Side-chain swaps in a minibinder against an Asl1-like glycosyl hydrolase domain

The starting design was an 81-residue minibinder modelled against an Asl1-like glycosyl hydrolase catalytic domain-containing protein from Chloroflexota. All structures and effects on binding were computed, and none was measured.

Target: MAPTGFDNGTNAWADDRYIAGMAAAGAANVADCIGVHHNAGATSPTARSGHPAGSHYSWYYPPMVDLYSGAFGGSRPLCFTELGYLSSEGYPGIPPNFAWASGTSVAEQAQWLAEAVSLSNQSGKVRMVIVYNVDFTFYDPNGDPQAGYAIIRPGGSCPACDSLSGVIPR

Starting design: DRRFDFERVPVDADDDDADDDVEAWARESNGRLLLLVRFGDNTYLIVGQLGFSVRLDDDFELRVDVDDDGDVVARLRRRSS

Structure prediction before any mutation:
Amino acid sequence: MAPTGFDNGTNAWADDRYIAGMAAAGAANVADCIGVHHNAGATSPTARSGHPAGSHYSWYYPPMVDLYSGAFGGSRPLCFTELGYLSSEGYPGIPPNFAWASGTSVAEQAQWLAEAVSLSNQSGKVRMVIVYNVDFTFYDPNGDPQAGYAIIRPGGSCPACDSLSGVIPR
Amino acid sequence: DRRFDFERVPVDADDDDADDDVEAWARESNGRLLLLVRFGDNTYLIVGQLGFSVRLDDDFELRVDVDDDGDVVARLRRRSS
């Protein structure tokens, strides 16, 4: 199964087949890898409960990994073609469809992203993670908040850069 | 970005015009790679096992591996489409 890798801001475990021609719409295809998106988290990636939207597996890192790995009997590695946490800090509001992220701080984005990458490295089940995203600048408080996923924050700081630097030992 | 303590990765591009649009930096430890790629106006941060390929947009794929000397190297190719 080849992942499409494209994500237009909706959180879905289903295959997305959109190409918008945008430079920022690029996604990884890994032929030997099951593509997974995890962009809807609002807890530590160790949590299995506590997400503002409820208990659905797609809100949590561990059940997503369990489901996708288990669906193929553990025979194929996973690739997070998008893994990211939305924070609206520094932006005017948050779109209604993304209200579940209203409490997520930049500090939590940074911490949780590094934790998720560390868990991926330790699990033996995940081959690759593409961070969603580095420096997208588009933010529509009534639509697509994609810049809220960026680890480069308004004003140029990047707390996630610091935390992610530590996930690969020197 | 200097925060990652990166080393520049040489990128061999099939399309000579694309050579000027791609830069890569990496840090490797124990077969795991932290990779930063700038391609055009886009920036990608990737963590993964060495020997992977990643699609940078609709038109391009980057293959990242280690050469015989242990150095991280990359090849950018235009997808046929």

Below, residues numbered above 100 are the target's, and the rest are the binder's unless stated otherwise. The binder's fourth strand ran along the target's Arg127 to Val131, paired through the backbones of Leu45, Val47 and Gln49. Ile46, Phe52 and Val54 lay against Met128, and Thr43 hydrogen-bonded to Asp135. Arg3 and Phe4, in a loop, rested on the helix bearing Cys161, while Arg27 and Ser29 bonded to the target's backbone between Ser165 and Pro169.

The first design carried Arg32→Leu + Leu33→Val in the third strand. Arg32 had lain against Asn121, and Leu33 had no steady partner. The pair was predicted to improve binding and became the best design so far. Leu32 kept Asn121 and also reached Ile168, while Val33 stayed off the target. A nonpolar side chain probably suited Ile168 better than a charged one, though neither swap was tested alone.

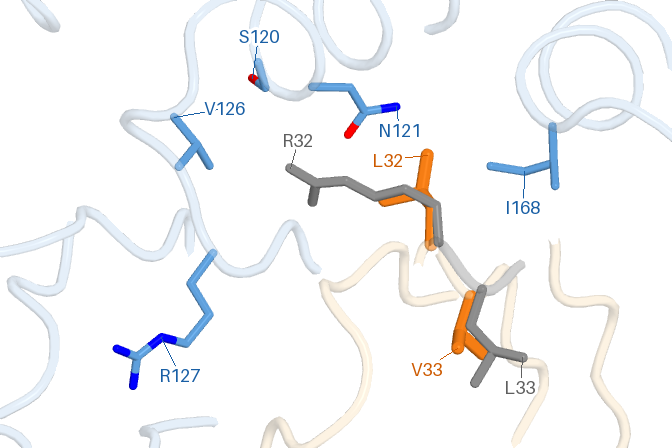
Arg32→Leu + Leu33→Val near Asn121 and Ile168, with old side chains gray, new ones orange and target residues blue. Dashes in these pictures mark polar contacts in a single prediction; only those that persist from model to model count as bonds in the text.

Asn42→Lys changed a fourth-strand residue with no lasting target contact. Predicted binding stayed about level, and the swap was not kept. The lysine found no partner either, and Arg3 slipped from Gly156 and Cys158 at no apparent cost.

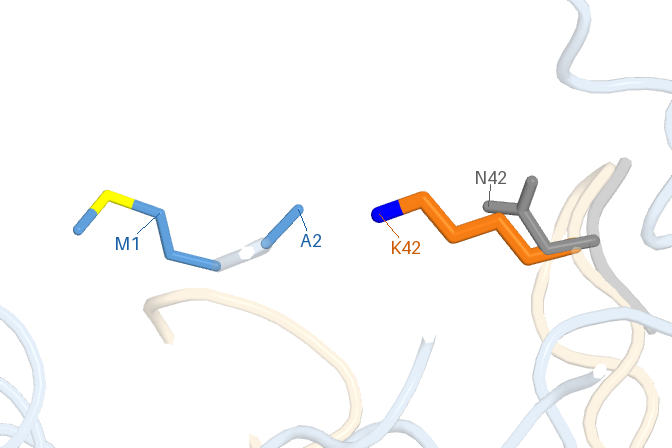
Asn42→Lys with the target's Met1 and Ala2.

Val54→Leu + Asp57→Ile altered the fifth strand, where Val54 touched Met128 and Ile130 and Asp57 grazed the target's Met1. This design was predicted to impair binding and was dropped. Leu54 reached only Ile130, and Ile57 held no steady contact. Leucine may have fitted less neatly, or the loss of the aspartate may have mattered.

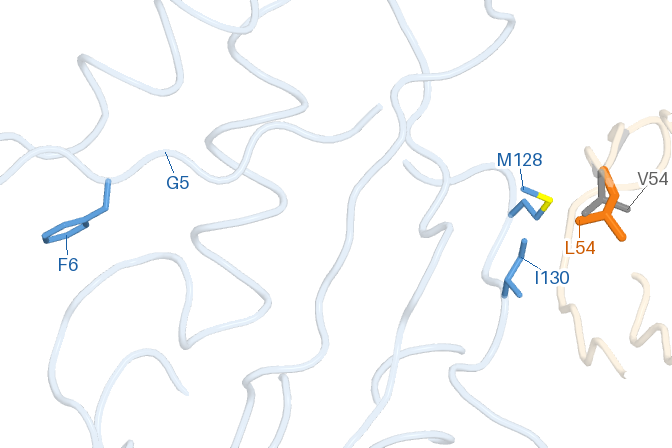
Val54→Leu beside the target's Met128 and Ile130.

Glu61→Pro replaced a sixth-strand residue that made no steady contact with the target. The swap was predicted to impair binding and was discarded. Pro61 also stayed clear, but Arg3, Arg27 and Val54 lost contacts, while Arg55 gained a hold on the target's Asn29. Proline lacks the amide hydrogen used in strand pairing, so it may have disturbed the binder's own sheet.

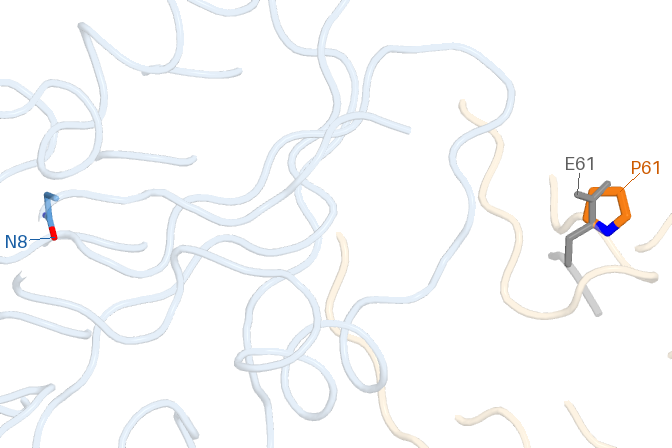
Glu61→Pro with the target's Asn8.

In Arg55→Glu + Leu56→Phe, the arginine had only brushed the target's Pro3, and the leucine had no regular partner. Neither gain nor loss was predicted, so the best design so far stood. Both new residues remained off the target, which probably explains why even a charge reversal passed unnoticed.

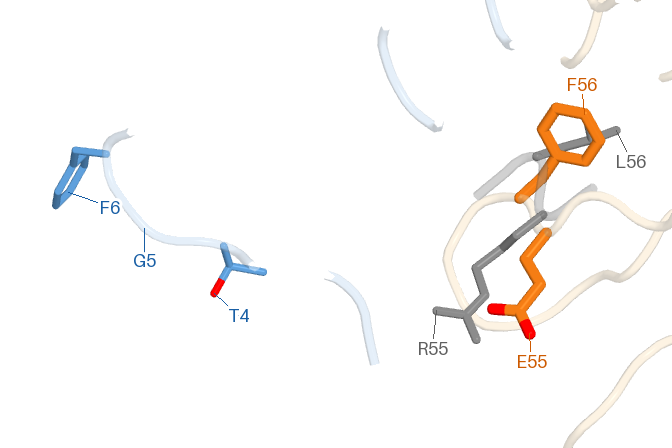
Arg55→Glu + Leu56→Phe near the target's Thr4, Gly5 and Phe6.

Ser29→Leu + Phe52→Tyr changed a serine resting on Pro169 and a ring lying against Arg127 and Met128. The combination was predicted to impair binding severely and was rejected. The binder shifted, with Leu29 spreading over Ile168 to Arg170 and Tyr52 leaving Met128 while hydrogen-bonding to Arg127. Arg27 lost its bond to the Ile168 backbone. The added hydroxyl may have drawn the ring off its nonpolar seat, but the leucine could equally have caused the shift.

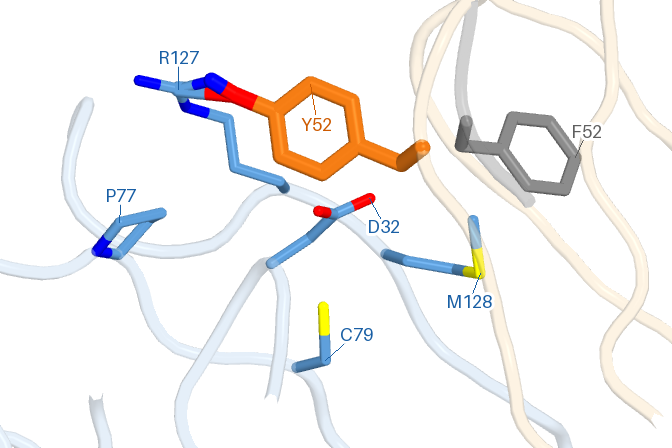
Phe52→Tyr beside the target's Arg127 and Met128.

Next came Gln49→Arg + Val66→Ala. Gln49 had leaned on Arg127 and paired with its backbone, whereas Val66 had no stable target contact. These swaps were predicted to improve binding and were carried forward. The binder settled differently, and Arg49 traded Arg127 for a hydrogen bond to Asn121, while Ala66 remained out of contact. Arg3 and Arg27 lost bonds to Ser165, so the contacts alone did not explain the gain.

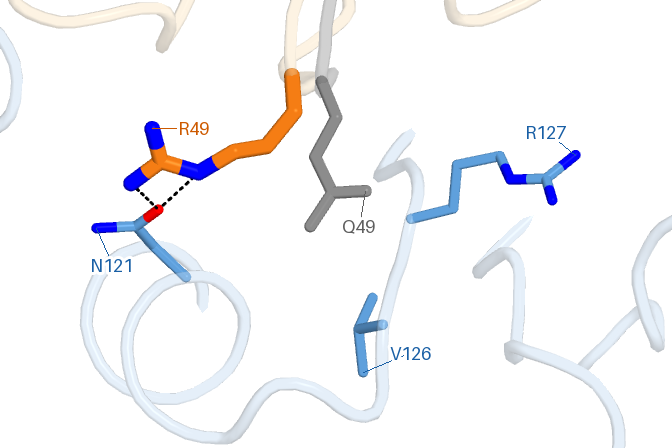
Gln49→Arg near the target's Asn121 and Arg127.

Leu34→Met concerned a third-strand side chain seated against Leu164 and Ile168. On its own it was predicted to improve binding, giving a new best design so far. Met34 kept the same partners, Phe4 gained Ile151, and Arg49 let go of Asn121. The longer, unbranched methionine probably adapted more closely to this hydrophobic surface.

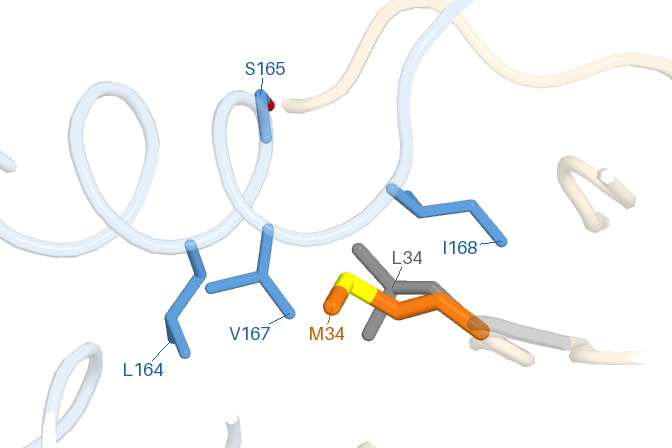
Leu34→Met against the target's Leu164, Val167 and Ile168.

Phe4→Ile + Val47→Ile changed a ring that touched Ile151 and Cys161 and a valine that met Val117 while pairing with Val129. The prediction was for impaired binding, and neither swap was retained. Ile47 reproduced the valine's contacts, whereas Ile4 touched Cys161 and Ser165 but missed Ile151. The smaller, branched residue at position 4 was the likelier cause, although crowding at 47 could not be excluded.

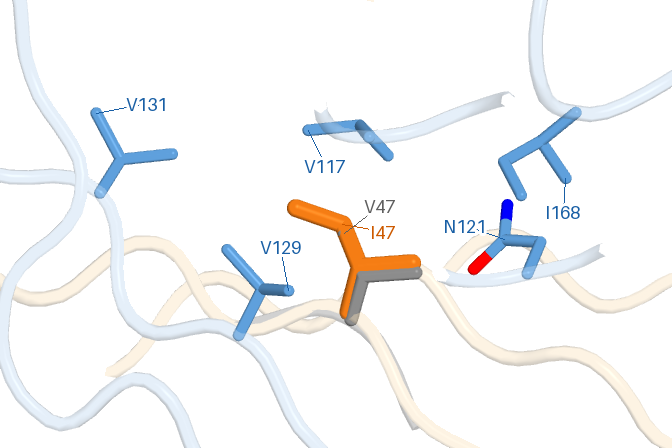
Val47→Ile among the target's Val117, Val129 and Val131.

Ser29→Arg + Tyr44→Lys + Ile46→Val + Gly48→Ser came as a set. Ser29 had touched Pro169 and Ile46 had covered Met128 and Ile130, while Tyr44 merely skimmed Val134 and Gly48 skimmed Arg127 and Met128. Together they were predicted to improve binding, and all were adopted. Arg29 lay along Ile168 and bonded to the backbone of Pro169 and Arg170. Ser48 touched Met128 and hydrogen-bonded to Arg127, including its backbone, and the backbones of Arg49 and Gly51 bonded to Arg127 too. Lys44 and Val46 behaved like their predecessors. Polar anchoring at both sites was the plausible benefit, with no single swap isolated.

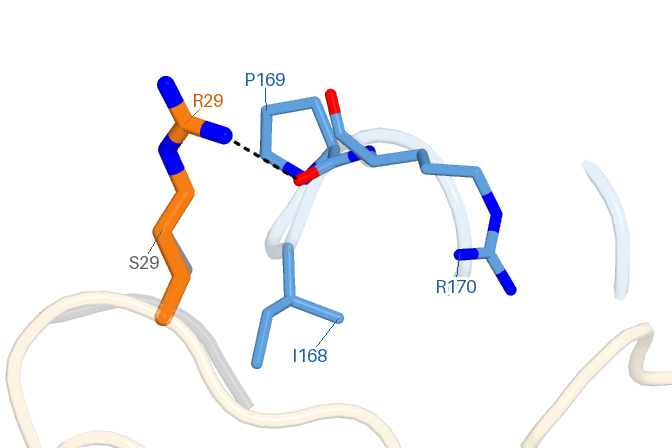
Ser29→Arg beside the target's Ile168, Pro169 and Arg170.

Lys44→Trp + Arg49→Glu replaced a lysine at the fringe of Val134 and an arginine whose backbone bonded to Arg127. The design was predicted to impair binding and was set aside. Trp44 only grazed Ile130 and Val134. Glu49 formed a salt bridge with Arg127, but Ser48 lost its hydrogen bonding there. An exposed charge pair may have been poor payment for that close polar fit.

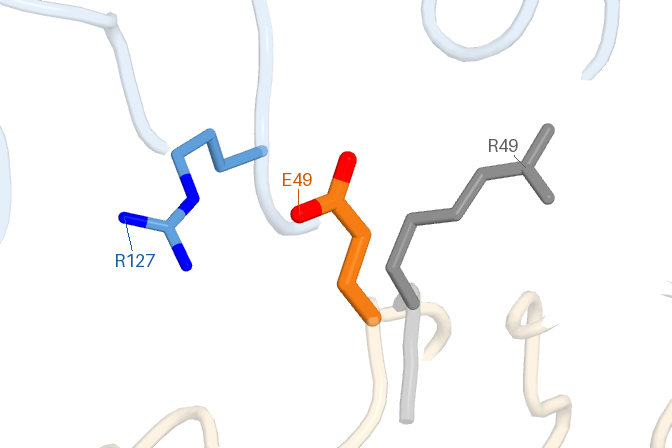
Arg49→Glu with the target's Arg127.

Arg3→Thr + Phe4→Met + Leu45→Ile + Val46→Ile involved the loop and the paired strand. Arg3 had touched Ile152, Gly156, Cys158 and Cys161, and Phe4 had covered Ile151, Cys161 and Leu164. Leu45 had paired with Val131, and Val46 had met Met128 and Ile130. Predicted binding was essentially unchanged, and the set was not adopted. Thr3 left the target, Met4 lay on Cys161, Leu164 and Ser165, and the isoleucines preserved the strand contacts, with Ile45 adding Val134. Methionine seemed able to stand in for the ring, though gains elsewhere may have masked losses.

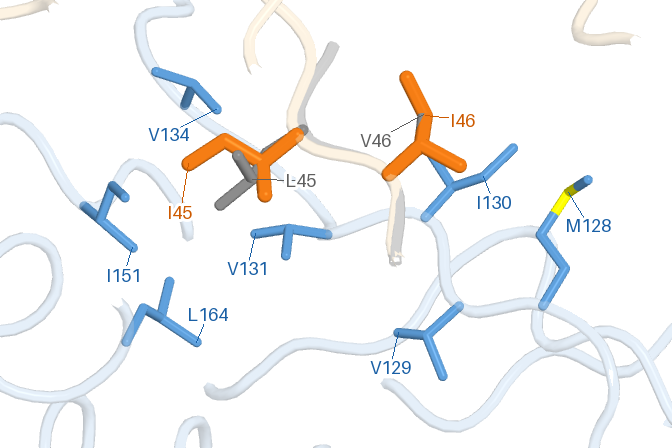
Leu45→Ile + Val46→Ile along the target's Met128 to Val131.

Arg3→Ile + Leu36→His changed the same arginine, which also bonded to the Gly156 backbone, and a leucine just within reach of Val134. No real change in binding was predicted, and the best design so far remained. Ile3 kept only Ile152 and Cys161, His36 made no steady contact, and Phe4 lost Ile151. The arginine's broad footprint again appeared dispensable.

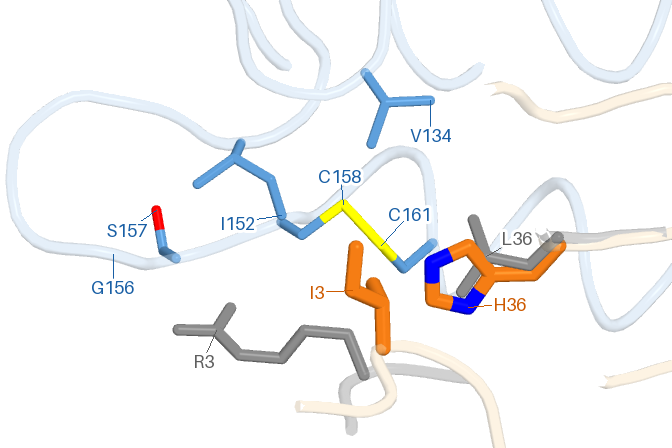
Arg3→Ile + Leu36→His with the target's Val134, Ile152, Gly156 and Cys161.

Phe4→Leu + Phe52→Met removed the ring on Ile151, Cys161 and Leu164 and the ring on Met128. This was predicted to impair binding and went no further. Leu4 reached only Cys161. Met52 touched Arg127 and Met128, but Ser48 and Arg49 lost their bonds to Arg127. Either thinner coverage of the helix or loosening around Arg127 could have been responsible.

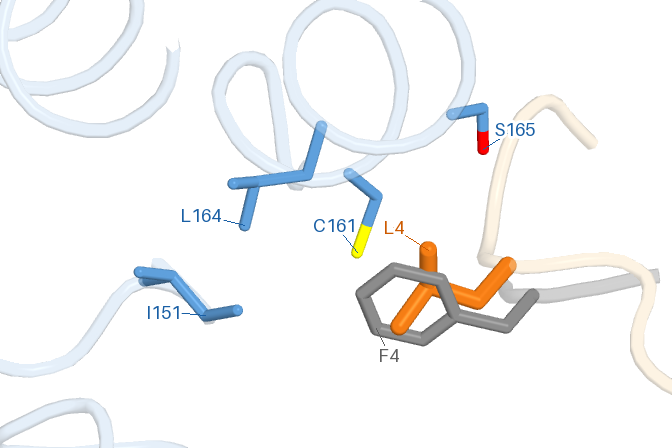
Phe4→Leu beside the target's Ile151, Cys161 and Leu164.

Another design combined Phe4→Val + Leu32→Ile + Thr43→Ile + Lys44→Arg. Phe4 had sat on the Cys161 patch, Leu32 on Asn121 and Thr43 on Val134 with a bond to Asp135, while Lys44 was marginal. A large impairment of binding was predicted, and the design was abandoned. Val4 held only Cys161, Ile32 moved to Pro169, Arg44 stayed marginal, and Arg27 lost its bond to Ile168. Ile43 set a nonpolar group against Asp135 with no hydroxyl to satisfy it. Several penalties probably added up.

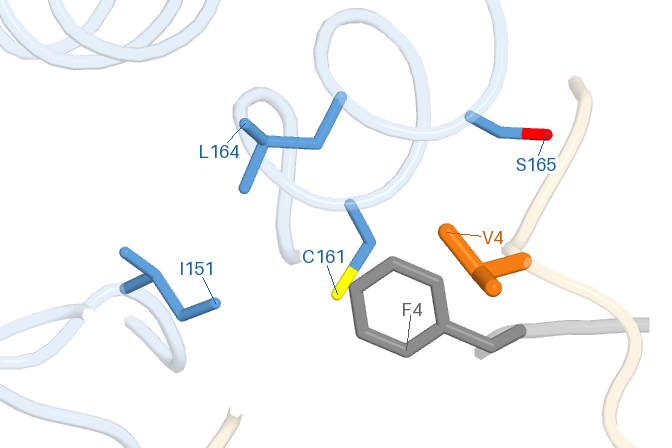
Phe4→Val near the target's Ile151, Cys161 and Leu164.

In Glu7→Asn + Ser48→Leu + Leu50→Trp + Val54→Ile, the serine had bonded to Arg127 and touched Met128. Leu50 and Val54 had only brushed Arg127 and Ile130, respectively, and Glu7 had no steady partner. The swaps were predicted to impair binding sharply and were not kept. Leu48 retained Met128, and the other new residues made no lasting contact. The bonds from positions 48, 49 and 51 to Arg127 vanished, most likely because leucine brought bulk and no hydroxyl.

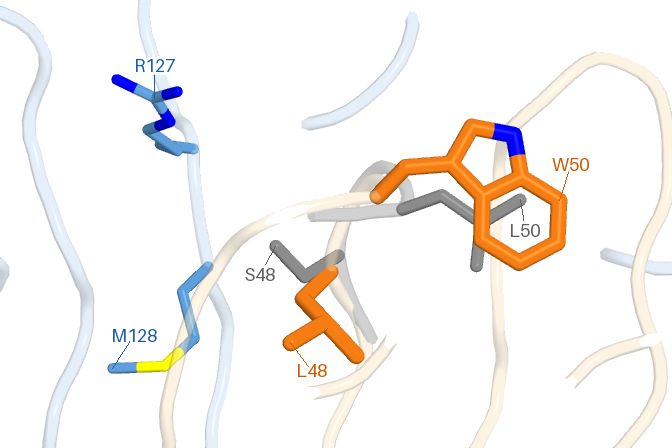
Ser48→Leu + Leu50→Trp beside the target's Arg127 and Met128.

The best design overall was the tenth, carrying Ser29→Arg + Arg32→Leu + Leu33→Val + Leu34→Met + Tyr44→Lys + Ile46→Val + Gly48→Ser + Gln49→Arg + Val66→Ala. It was predicted to bind far better than the start, and its interface was modelled with confidence.

Final design: DRRFDFERVPVDADDDDADDDVEAWARERNGLVMLLVRFGDNTKLVVSRLGFSVRLDDDFELRVDADDDGDVVARLRRRSS

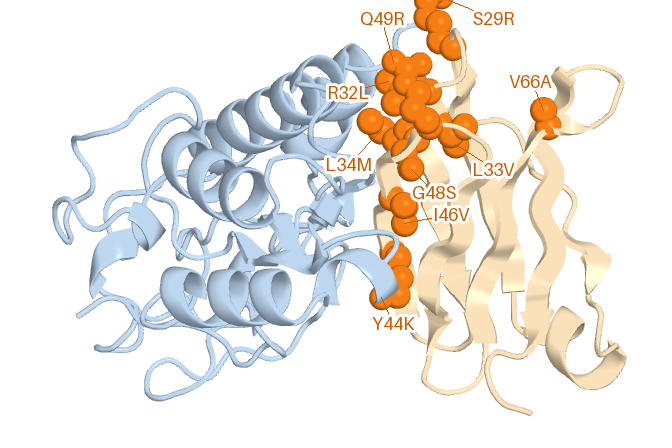
The final complex, with the target pale blue, the binder pale orange and side chains that differ from the start as orange spheres.

For this target, the predictions favored a binder strand paired with Val129 and Val131, with modest aliphatic side chains at 45 to 47 against Val131, Met128, Ile130 and Val117. Small hydroxyl-bearing residues flanked that stretch, Thr43 facing Asp135 and Ser48 facing Arg127, with Phe52 nearby on Met128. Around the Cys161 helix they favored hydrophobic cover from Met34, the only improvement traced to a single swap, and from phenylalanine or perhaps methionine at 4. Leucine at 32 suited Asn121, and arginines at 27 and 29 reached the backbone from Ile168 to Arg170. Positions 3, 42, 55 and 56 appeared tolerant.

The predictions argued against proline in the sixth strand and, on evidence from combined swaps, against branched aliphatic residues at 4, nonpolar replacements at 43 or 48, and giving up Phe52. They also disfavored changes that broke the hydrogen bonding of Ser48 to Arg127, even when a salt bridge took its place.